Student: How does a binder grip a surface where oily and aromatic side chains lie among charged ones, spread over helices and a strand? My target is a RelE/ParE family toxin from a type II toxin-antitoxin system of Acidobacteriota.

Its sequence is: MKRFAVEFTEKAIADLDASFEWGCEFWGAEQAAKWYFEMRDRIMEQLILAPLACPLAPQQDLYAAETRVLVIGRYNVLFHVHGKLVSILHIRGPFRER

The starting nanobody, numbered sequentially along its chain, is: QVQLQESGGGLVQAGGSLRLSCAASGRTFSIFEMGWFRQAPGTEREFVAAIILRVGYPYYADSVKGRFTISIDKAKNTVYLQMNSLKPEDTAVYYCAANVLRGSIRGWQYWGQGTQVTVSS

Structure prediction before any mutation:
Amino acid sequence: MKRFAVEFTEKAIADLDASFEWGCEFWGAEQAAKWYFEMRDRIMEQLILAPLACPLAPQQDLYAAETRVLVIGRYNVLFHVHGKLVSILHIRGPFRER
Amino acid sequence: QVQLQESGGGLVQAGGSLRLSCAASGRTFSIFEMGWFRQAPGTEREFVAAIILRVGYPYYADSVKGRFTISIDKAKNTVYLQMNSLKPEDTAVYYCAANVLRGSIRGWQYWGQGTQVTVSS
């Protein structure tokens, strides 16, 4: 069984935190927490087992390295794969102006 | 990687209170949430309470909601479980656990040694 190590960068953690805070304001804390758990669980499930099954993000010249995307609902999770390490760079939702 | 050290267990009469502490050390920046589980003899380990560390959001099992409060001191990397209105049914070994934002497995990855809580009638 091949497994990848998944790591959130500081920027990805900041994106999660910002989206959670937005969700608390507009959805309420309970729904924001459900979103946060679902995001974490879906990201880890897919990217531990099959990160290379995710397609390349459009506009590769915008990124420092080859960047893939995992789509979860209205959110785009942007990440790199290097060896057996997945580094999550951004988590961009429909309300990304933060 | 992450080490967890529990304290605060003991013997208390029903209706009393105890405060459990769990200090985290090591690569603590990677911790997504910390929480408490408990296990009474002859039962499976059950969830009690947890907190999402970076945003301070707590959540609880139904059996303890309203009686227990989880909190965080980020400066000390320490999570507290304030247990009020204790019942004999709360008697168990309480385990601190951590879920990290890194790894090749899902779920609660790091565990403390456990601390005994005994609630007498």

Tutor: It has to cover nonpolar surface while giving partners to any polar groups it takes out of water. All structures and outcomes here are computed, not measured by experiment.

Student: The first trial makes E33->I and S104->W in the binder. E33 in CDR1 forms a salt bridge with target R40, while S104 in CDR3 grazes target R3, F4, A5 and I48. Is this predicted to be a better binder than the start?

Tutor: No, it is predicted to be poorer, and it has no reliable pose. Isoleucine cannot pair with a charge, and tryptophan may be too bulky here, so either could be responsible.

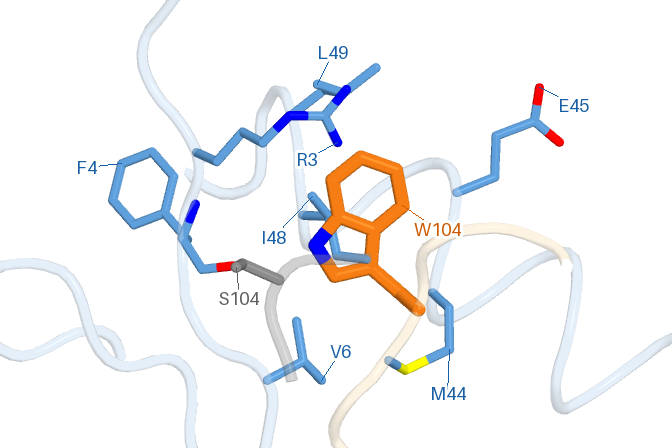
S104->W, overlaid on the earlier pose, with the old side chain gray, the new one orange, and target residues including R3, F4 and I48 blue. These views use one predicted model apiece and draw its polar contacts as dashes; only those that persist from model to model count as bonds in the text.

Student: Next come N99->H and R102->G in CDR3. N99 brushes target R40, and R102 lies against target E7 in a salt bridge. Is the variant expected to bind more tightly than the start?

Tutor: No, predicted binding is weaker, and its placement is uncertain. Histidine may crowd its neighbours, or glycine may loosen the loop.

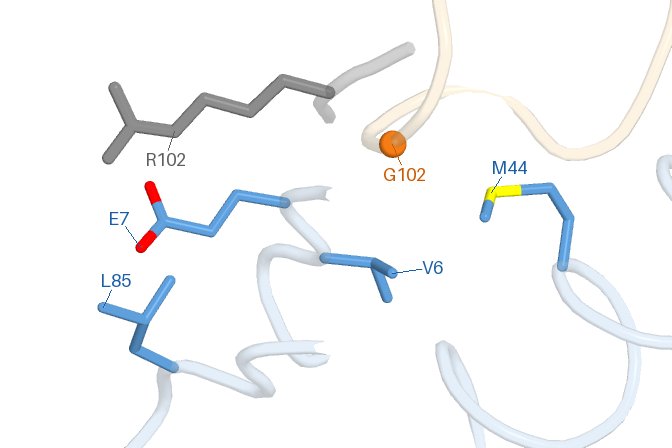
R102->G beside target V6, E7 and M44.

Student: Take Y59->T and L101->I. Y59 in CDR2 rests on target F37. L101 in CDR3 contacts target F8 and I13, and its backbone hydrogen-bonds to that of F8. Is this modelled as a poorer binder?

Tutor: Yes, poorer in the prediction, with no dependable contacts to inspect. Threonine gives up an aromatic surface, and isoleucine branches closer to the backbone; either might spoil the fit.

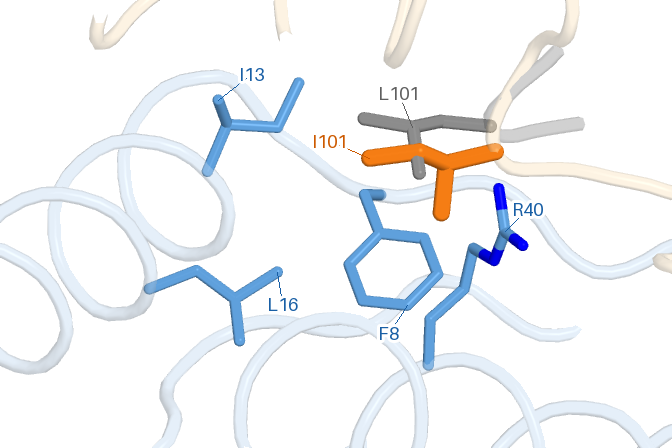
L101->I among target F8, I13, L16 and R40.

Student: L101->V and S104->A alter that same leucine and the serine near target A5. Do they make a weaker predicted binder?

Tutor: Yes, it is computed to be weaker than the start, and no clear pose emerges. Valine may not reach as far as leucine toward target F8 and I13, though alanine could contribute too.

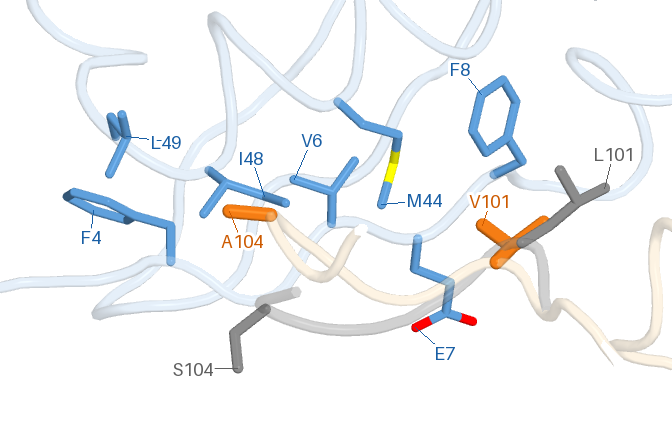
L101->V and S104->A, overlaid on the earlier pose, near target F4, V6, F8 and I48.

Student: In CDR2, R54 touches target I13 and forms a salt bridge with target D17, while V55 meets target F20. Do R54->Y and V55->A strengthen the modelled hold?

Tutor: No, predicted binding gets weaker, and the geometry is unresolved. Losing the charge pair and shrinking a nonpolar contact are both plausible costs.

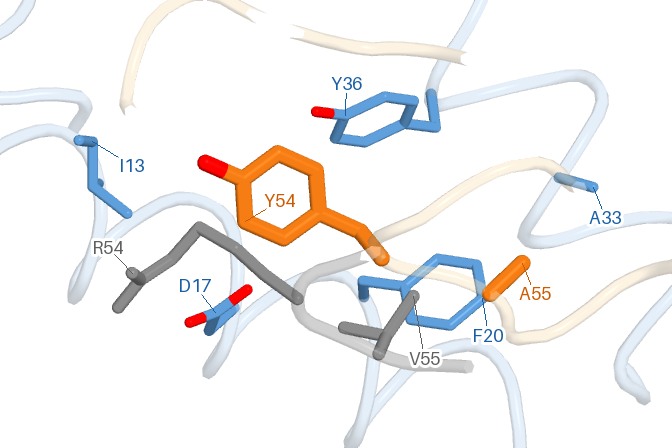
R54->Y and V55->A with target I13, D17 and F20.

Student: Now I52->L and S104->E. I52 in CDR2 sits against target Y36 and F37, and S104 only skims the target. Is the variant predicted to be at least as good as the start?

Tutor: Yes, it is predicted to surpass it, and both mutations carry forward. L52 keeps both aromatic partners, while E104 makes a backbone hydrogen bond to target R3 and leans on target A5. These added contacts may help, or leucine may fit the rings better; the trial cannot separate them.

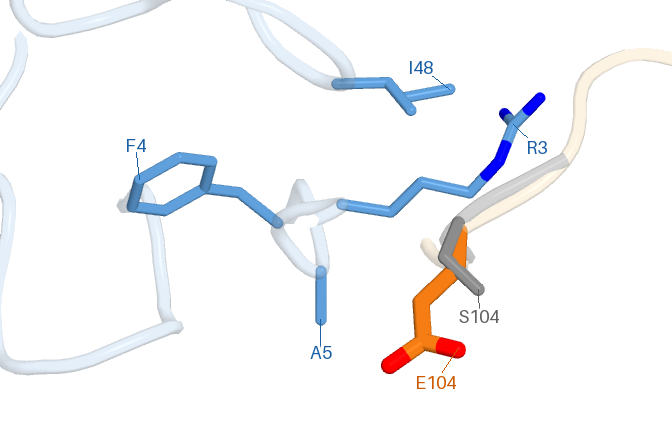
S104->E beside target R3, F4, A5 and I48.

Student: R54->M alone replaces the arginine that meets target I13 and D17. Is it a poorer predicted binder than the best design so far?

Tutor: Yes, it is modelled as poorer, without a trustworthy pose. Methionine is long and flexible like arginine but cannot donate a hydrogen bond, which suggests that D17 needs a polar partner.

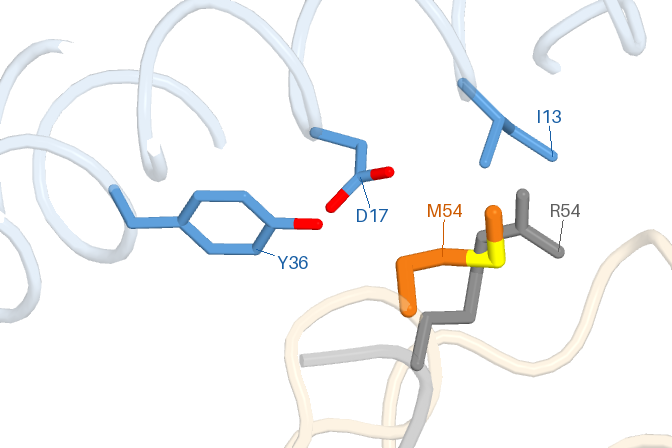
R54->M near target I13, D17 and Y36.

Student: Does R54->H, facing the same target residues, weaken predicted binding?

Tutor: It is computed to be about equivalent, so arginine stays. H54 still lies against I13 and D17, and it hydrogen-bonds to D17. Apparently a well-placed hydrogen bond can stand in for the salt bridge.

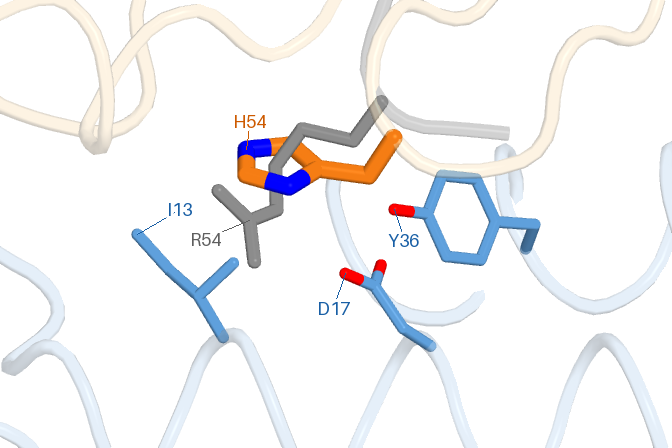
R54->H near target I13, D17 and Y36.

Student: Consider Y57->R and N99->W. Y57 in CDR2 covers target A29 and A33, and N99 lies just within reach of target R40. Is the hold expected to strengthen?

Tutor: No, predicted binding gets far weaker, with no convincing arrangement. Small alanines offer a surface that probably suits a ring better than a charge, and tryptophan may not fit in place of asparagine.

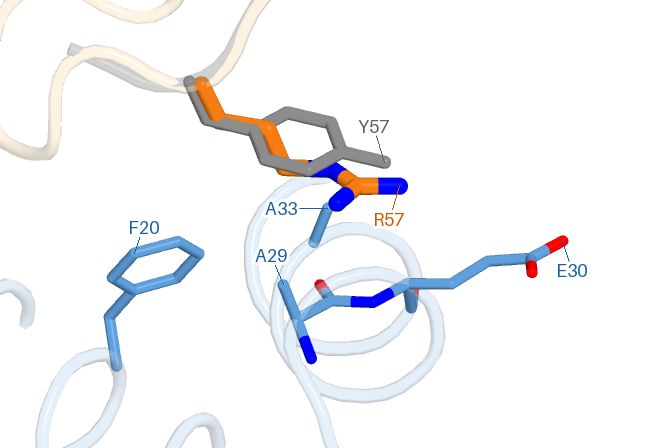
Y57->R, overlaid on the earlier pose, by target F20, A29, E30 and A33.

Student: R54->Y now comes alone, replacing the salt bridge to target D17. Is it predicted at least to match the best design so far?

Tutor: No, it falls short in the prediction. Y54 keeps target I13 but loses D17, and binder F32 loses its contact with target F37. Tyrosine can donate a hydrogen bond, but its hydroxyl presumably lands in an unsuitable place.

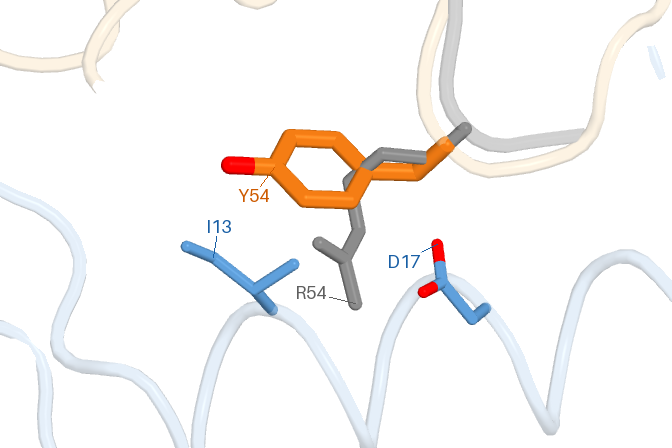
R54->Y with target I13 and D17.

Student: What about V55->Y and R106->G? V55 currently contacts target D17 and F20, and R106 in CDR3 rests on target M44. Is this a better predicted binder?

Tutor: No, it is modelled as far poorer and cannot be placed reliably. Tyrosine may overfill the space valine occupies, while glycine removes the side chain that covers M44.

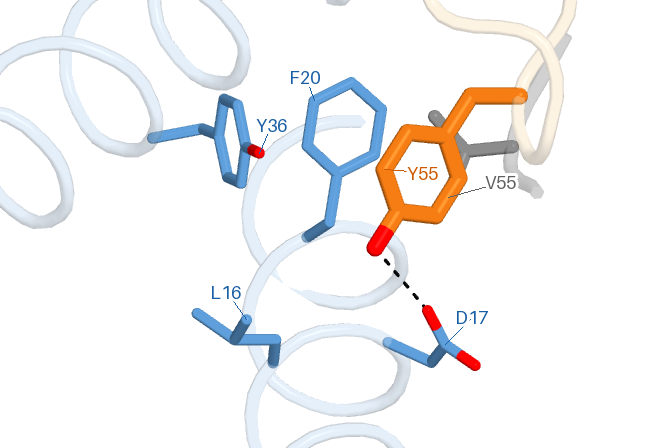
V55->Y among target L16, D17, F20 and Y36.

Student: L52->Q and R54->P change the leucine on target Y36 and F37 and the arginine on target I13 and D17. Is computed binding tighter?

Tutor: No, it is predicted to be much weaker, with no settled pose. Glutamine brings a polar amide to an aromatic patch, and proline both restricts the backbone and offers D17 nothing. Both could hurt.

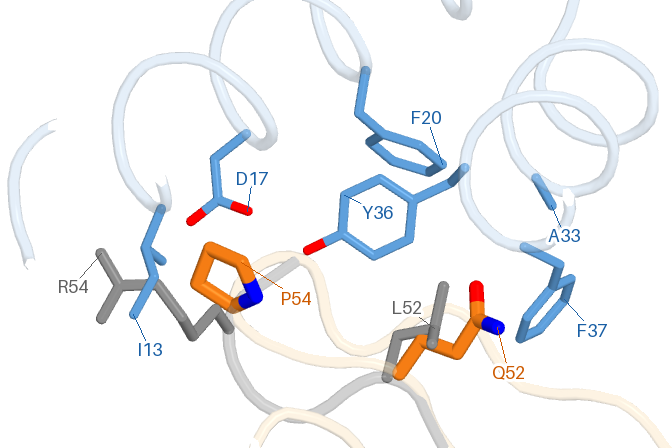
L52->Q and R54->P, overlaid on the earlier pose, with target I13, D17, Y36 and F37.

Student: R102->S replaces the arginine paired with target E7. Is this variant expected to be a poorer binder?

Tutor: No, it is predicted to be better, and it becomes the best design so far. S102 only brushes target V6, E7 and M44, so its contacts do not explain the gain. That salt bridge appears dispensable, which suggests the earlier loss with R102->G comes from glycine itself or from the accompanying N99->H.

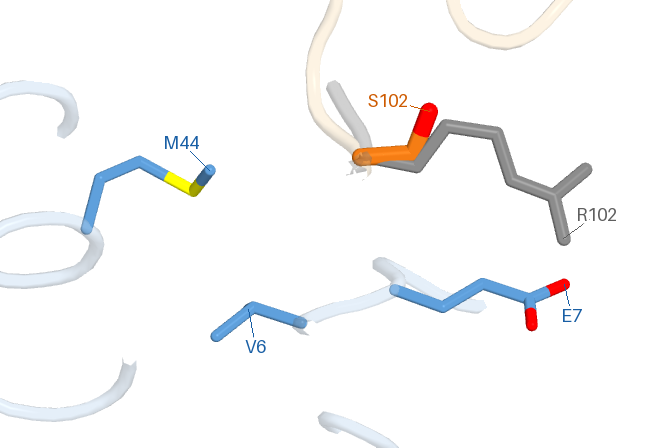
R102->S beside target V6, E7 and M44.

Student: In this design R106 lies along target D41, M44 and E45, with a salt bridge to D41. Does R106->P make a weaker predicted binder?

Tutor: Yes, weaker as modelled. P106 merely grazes target I48. Arginine probably suits this stretch of helix because its hydrocarbon stem covers methionine while its charged tip reaches an acid.

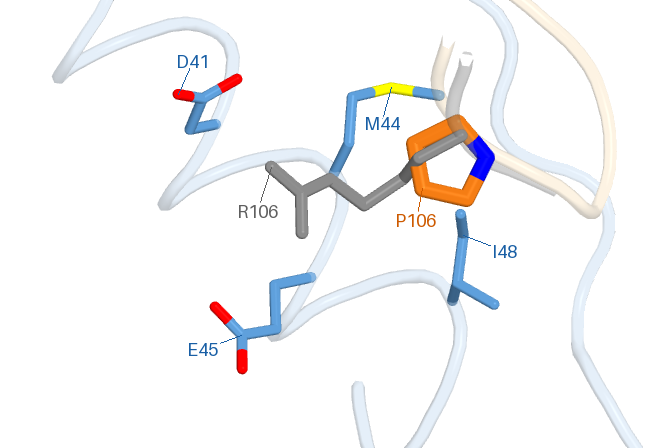
R106->P with target D41, M44, E45 and I48.

Student: E33->D and Y57->A shorten the acid paired with target R40 and remove the ring over target A29 and A33. Do they strengthen the computed grip?

Tutor: No, predicted binding gets far weaker, and the pose is in doubt. Aspartate keeps the charge but may lack the reach, and alanine likely leaves the helix uncovered. Their shares of the loss are unknown.

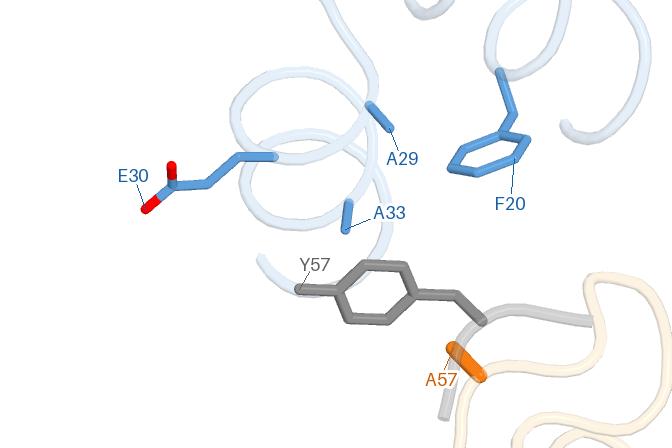
Y57->A by target F20, A29, E30 and A33.

Student: Next are F32->E and the reversal L52->I. F32 in CDR1 contacts target Y36, F37 and R40, and L52 shares those rings. Is the variant expected to be at least as good as the best design so far?

Tutor: No, it is predicted to fall far short. E32 touches and hydrogen-bonds to Y36 and forms a salt bridge with R40, but loses F37; I52 keeps only F37. The new polar bonds may not repay the lost packing and the cost of stripping water from glutamate.

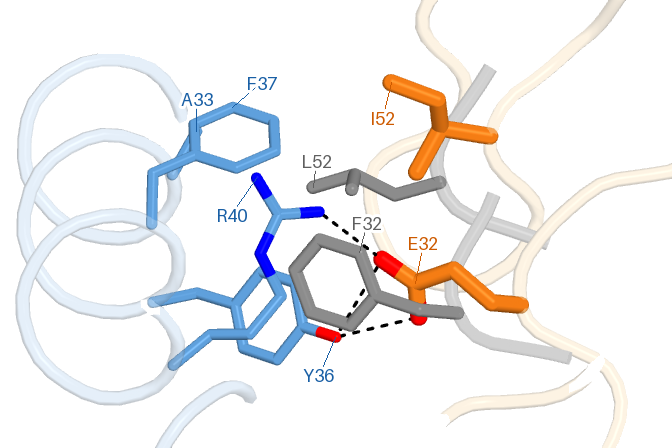
F32->E and L52->I against target A33, Y36, F37 and R40.

Student: R54->Y returns, now in the design carrying S102, where the arginine still meets target I13 and D17. Is it a better predicted binder here?

Tutor: No, it is computed to be far poorer, with no credible pose. This again fits the idea that tyrosine cannot serve D17 as arginine or histidine can.

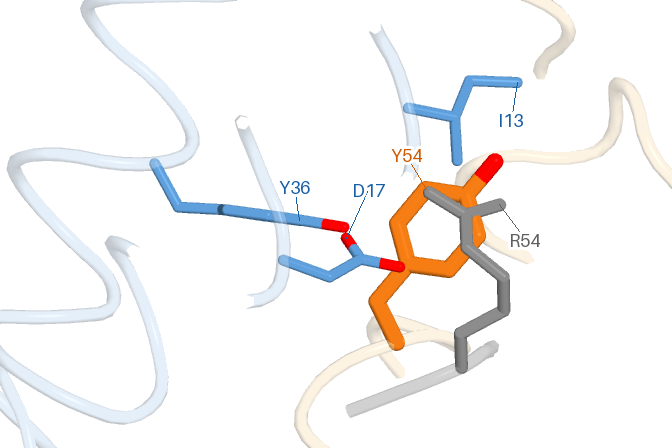
R54->Y, overlaid on the earlier pose, near target I13, D17 and Y36.

Student: F32->Y and R106->Y alter the ring on target Y36, F37 and R40 and the arginine on target D41, M44 and E45. Is modelled binding tighter?

Tutor: No, predicted binding is much weaker. Y32 hydrogen-bonds to Y36 but loses F37. Y106 hydrogen-bonds to R40 and D41 and keeps M44, but gives up E45 and the salt bridge. Elsewhere, binder Y57 gains target F20, binder R27 loses its salt bridge to target E7, and binder V55 loses target Y36. The extra hydrogen bonds seem not to offset this wider disturbance.

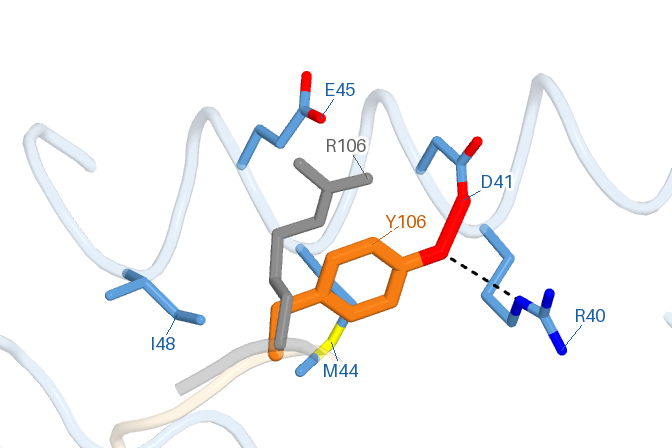
R106->Y among target R40, D41, M44 and E45.

Student: Take S30->L and I105->V. S30 in CDR1 skims target I13, and I105 in CDR3 lightly touches target R3, M44 and I48. Is this predicted to be a poorer binder?

Tutor: No, it is modelled as better, and both mutations are kept. L30 rests against target E7, as binder S102 now does, while V105 just grazes R3 and I48. Closer packing around E7 may explain the gain, but neither mutation is tested alone.

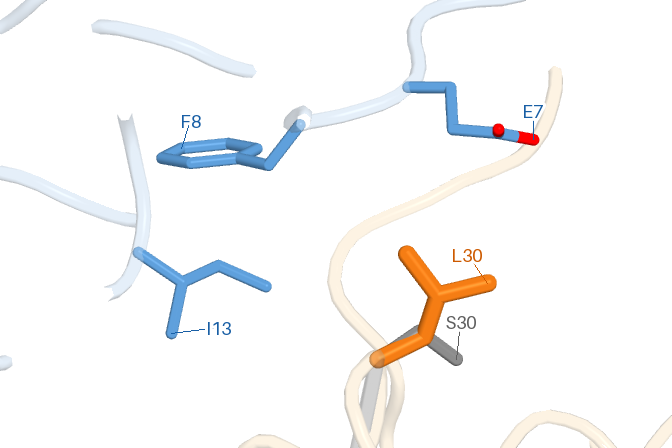
S30->L near target E7, F8 and I13.

Student: Which design comes out best overall?

Tutor: The one carrying S30->L, I52->L, R102->S, S104->E and I105->V. It is predicted to bind far better than the start, and its interface is modelled with confidence.

Its sequence is: QVQLQESGGGLVQAGGSLRLSCAASGRTFLIFEMGWFRQAPGTEREFVAAILLRVGYPYYADSVKGRFTISIDKAKNTVYLQMNSLKPEDTAVYYCAANVLSGEVRGWQYWGQGTQVTVSS

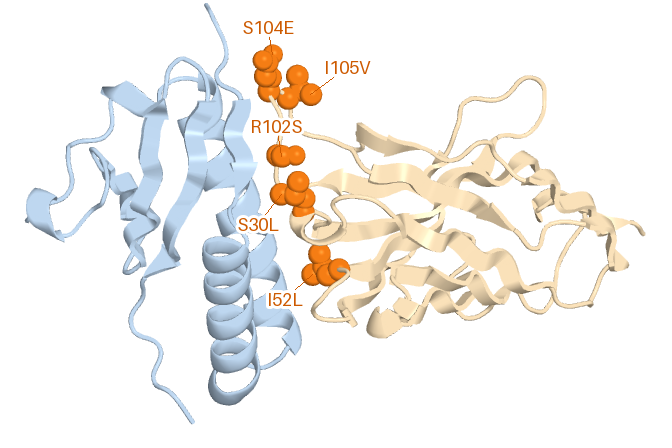
The final complex, with the target pale blue, the binder pale orange, and side chains that differ from the start as orange spheres.

Student: So what does this target want from a binder?

Tutor: The predictions favor nonpolar cover for its helices: binder F32 and L52 on target Y36 and F37, Y59 on target F37, V55 on target F20 and Y36, and Y57 on target A33. Around these they favor complementary charges, with binder E33 facing target R40, R106 facing target D41, and R27 facing target E7. Binder position 54 appears to need a hydrogen-bond donor placed for target D17, either arginine or histidine.

Along the strand, the favored design bonds the backbones of binder L101 and G103 to target F8 and V6. Binder E104 reaches target R3 and A5, binder L30 covers target E7, and serine does better than arginine at binder position 102.

The predictions argue against methionine or tyrosine at binder position 54 and proline at 106. Less certainly, since those mutations come in pairs, they disfavor shrinking the nonpolar contacts or making them polar, even when new hydrogen bonds appear.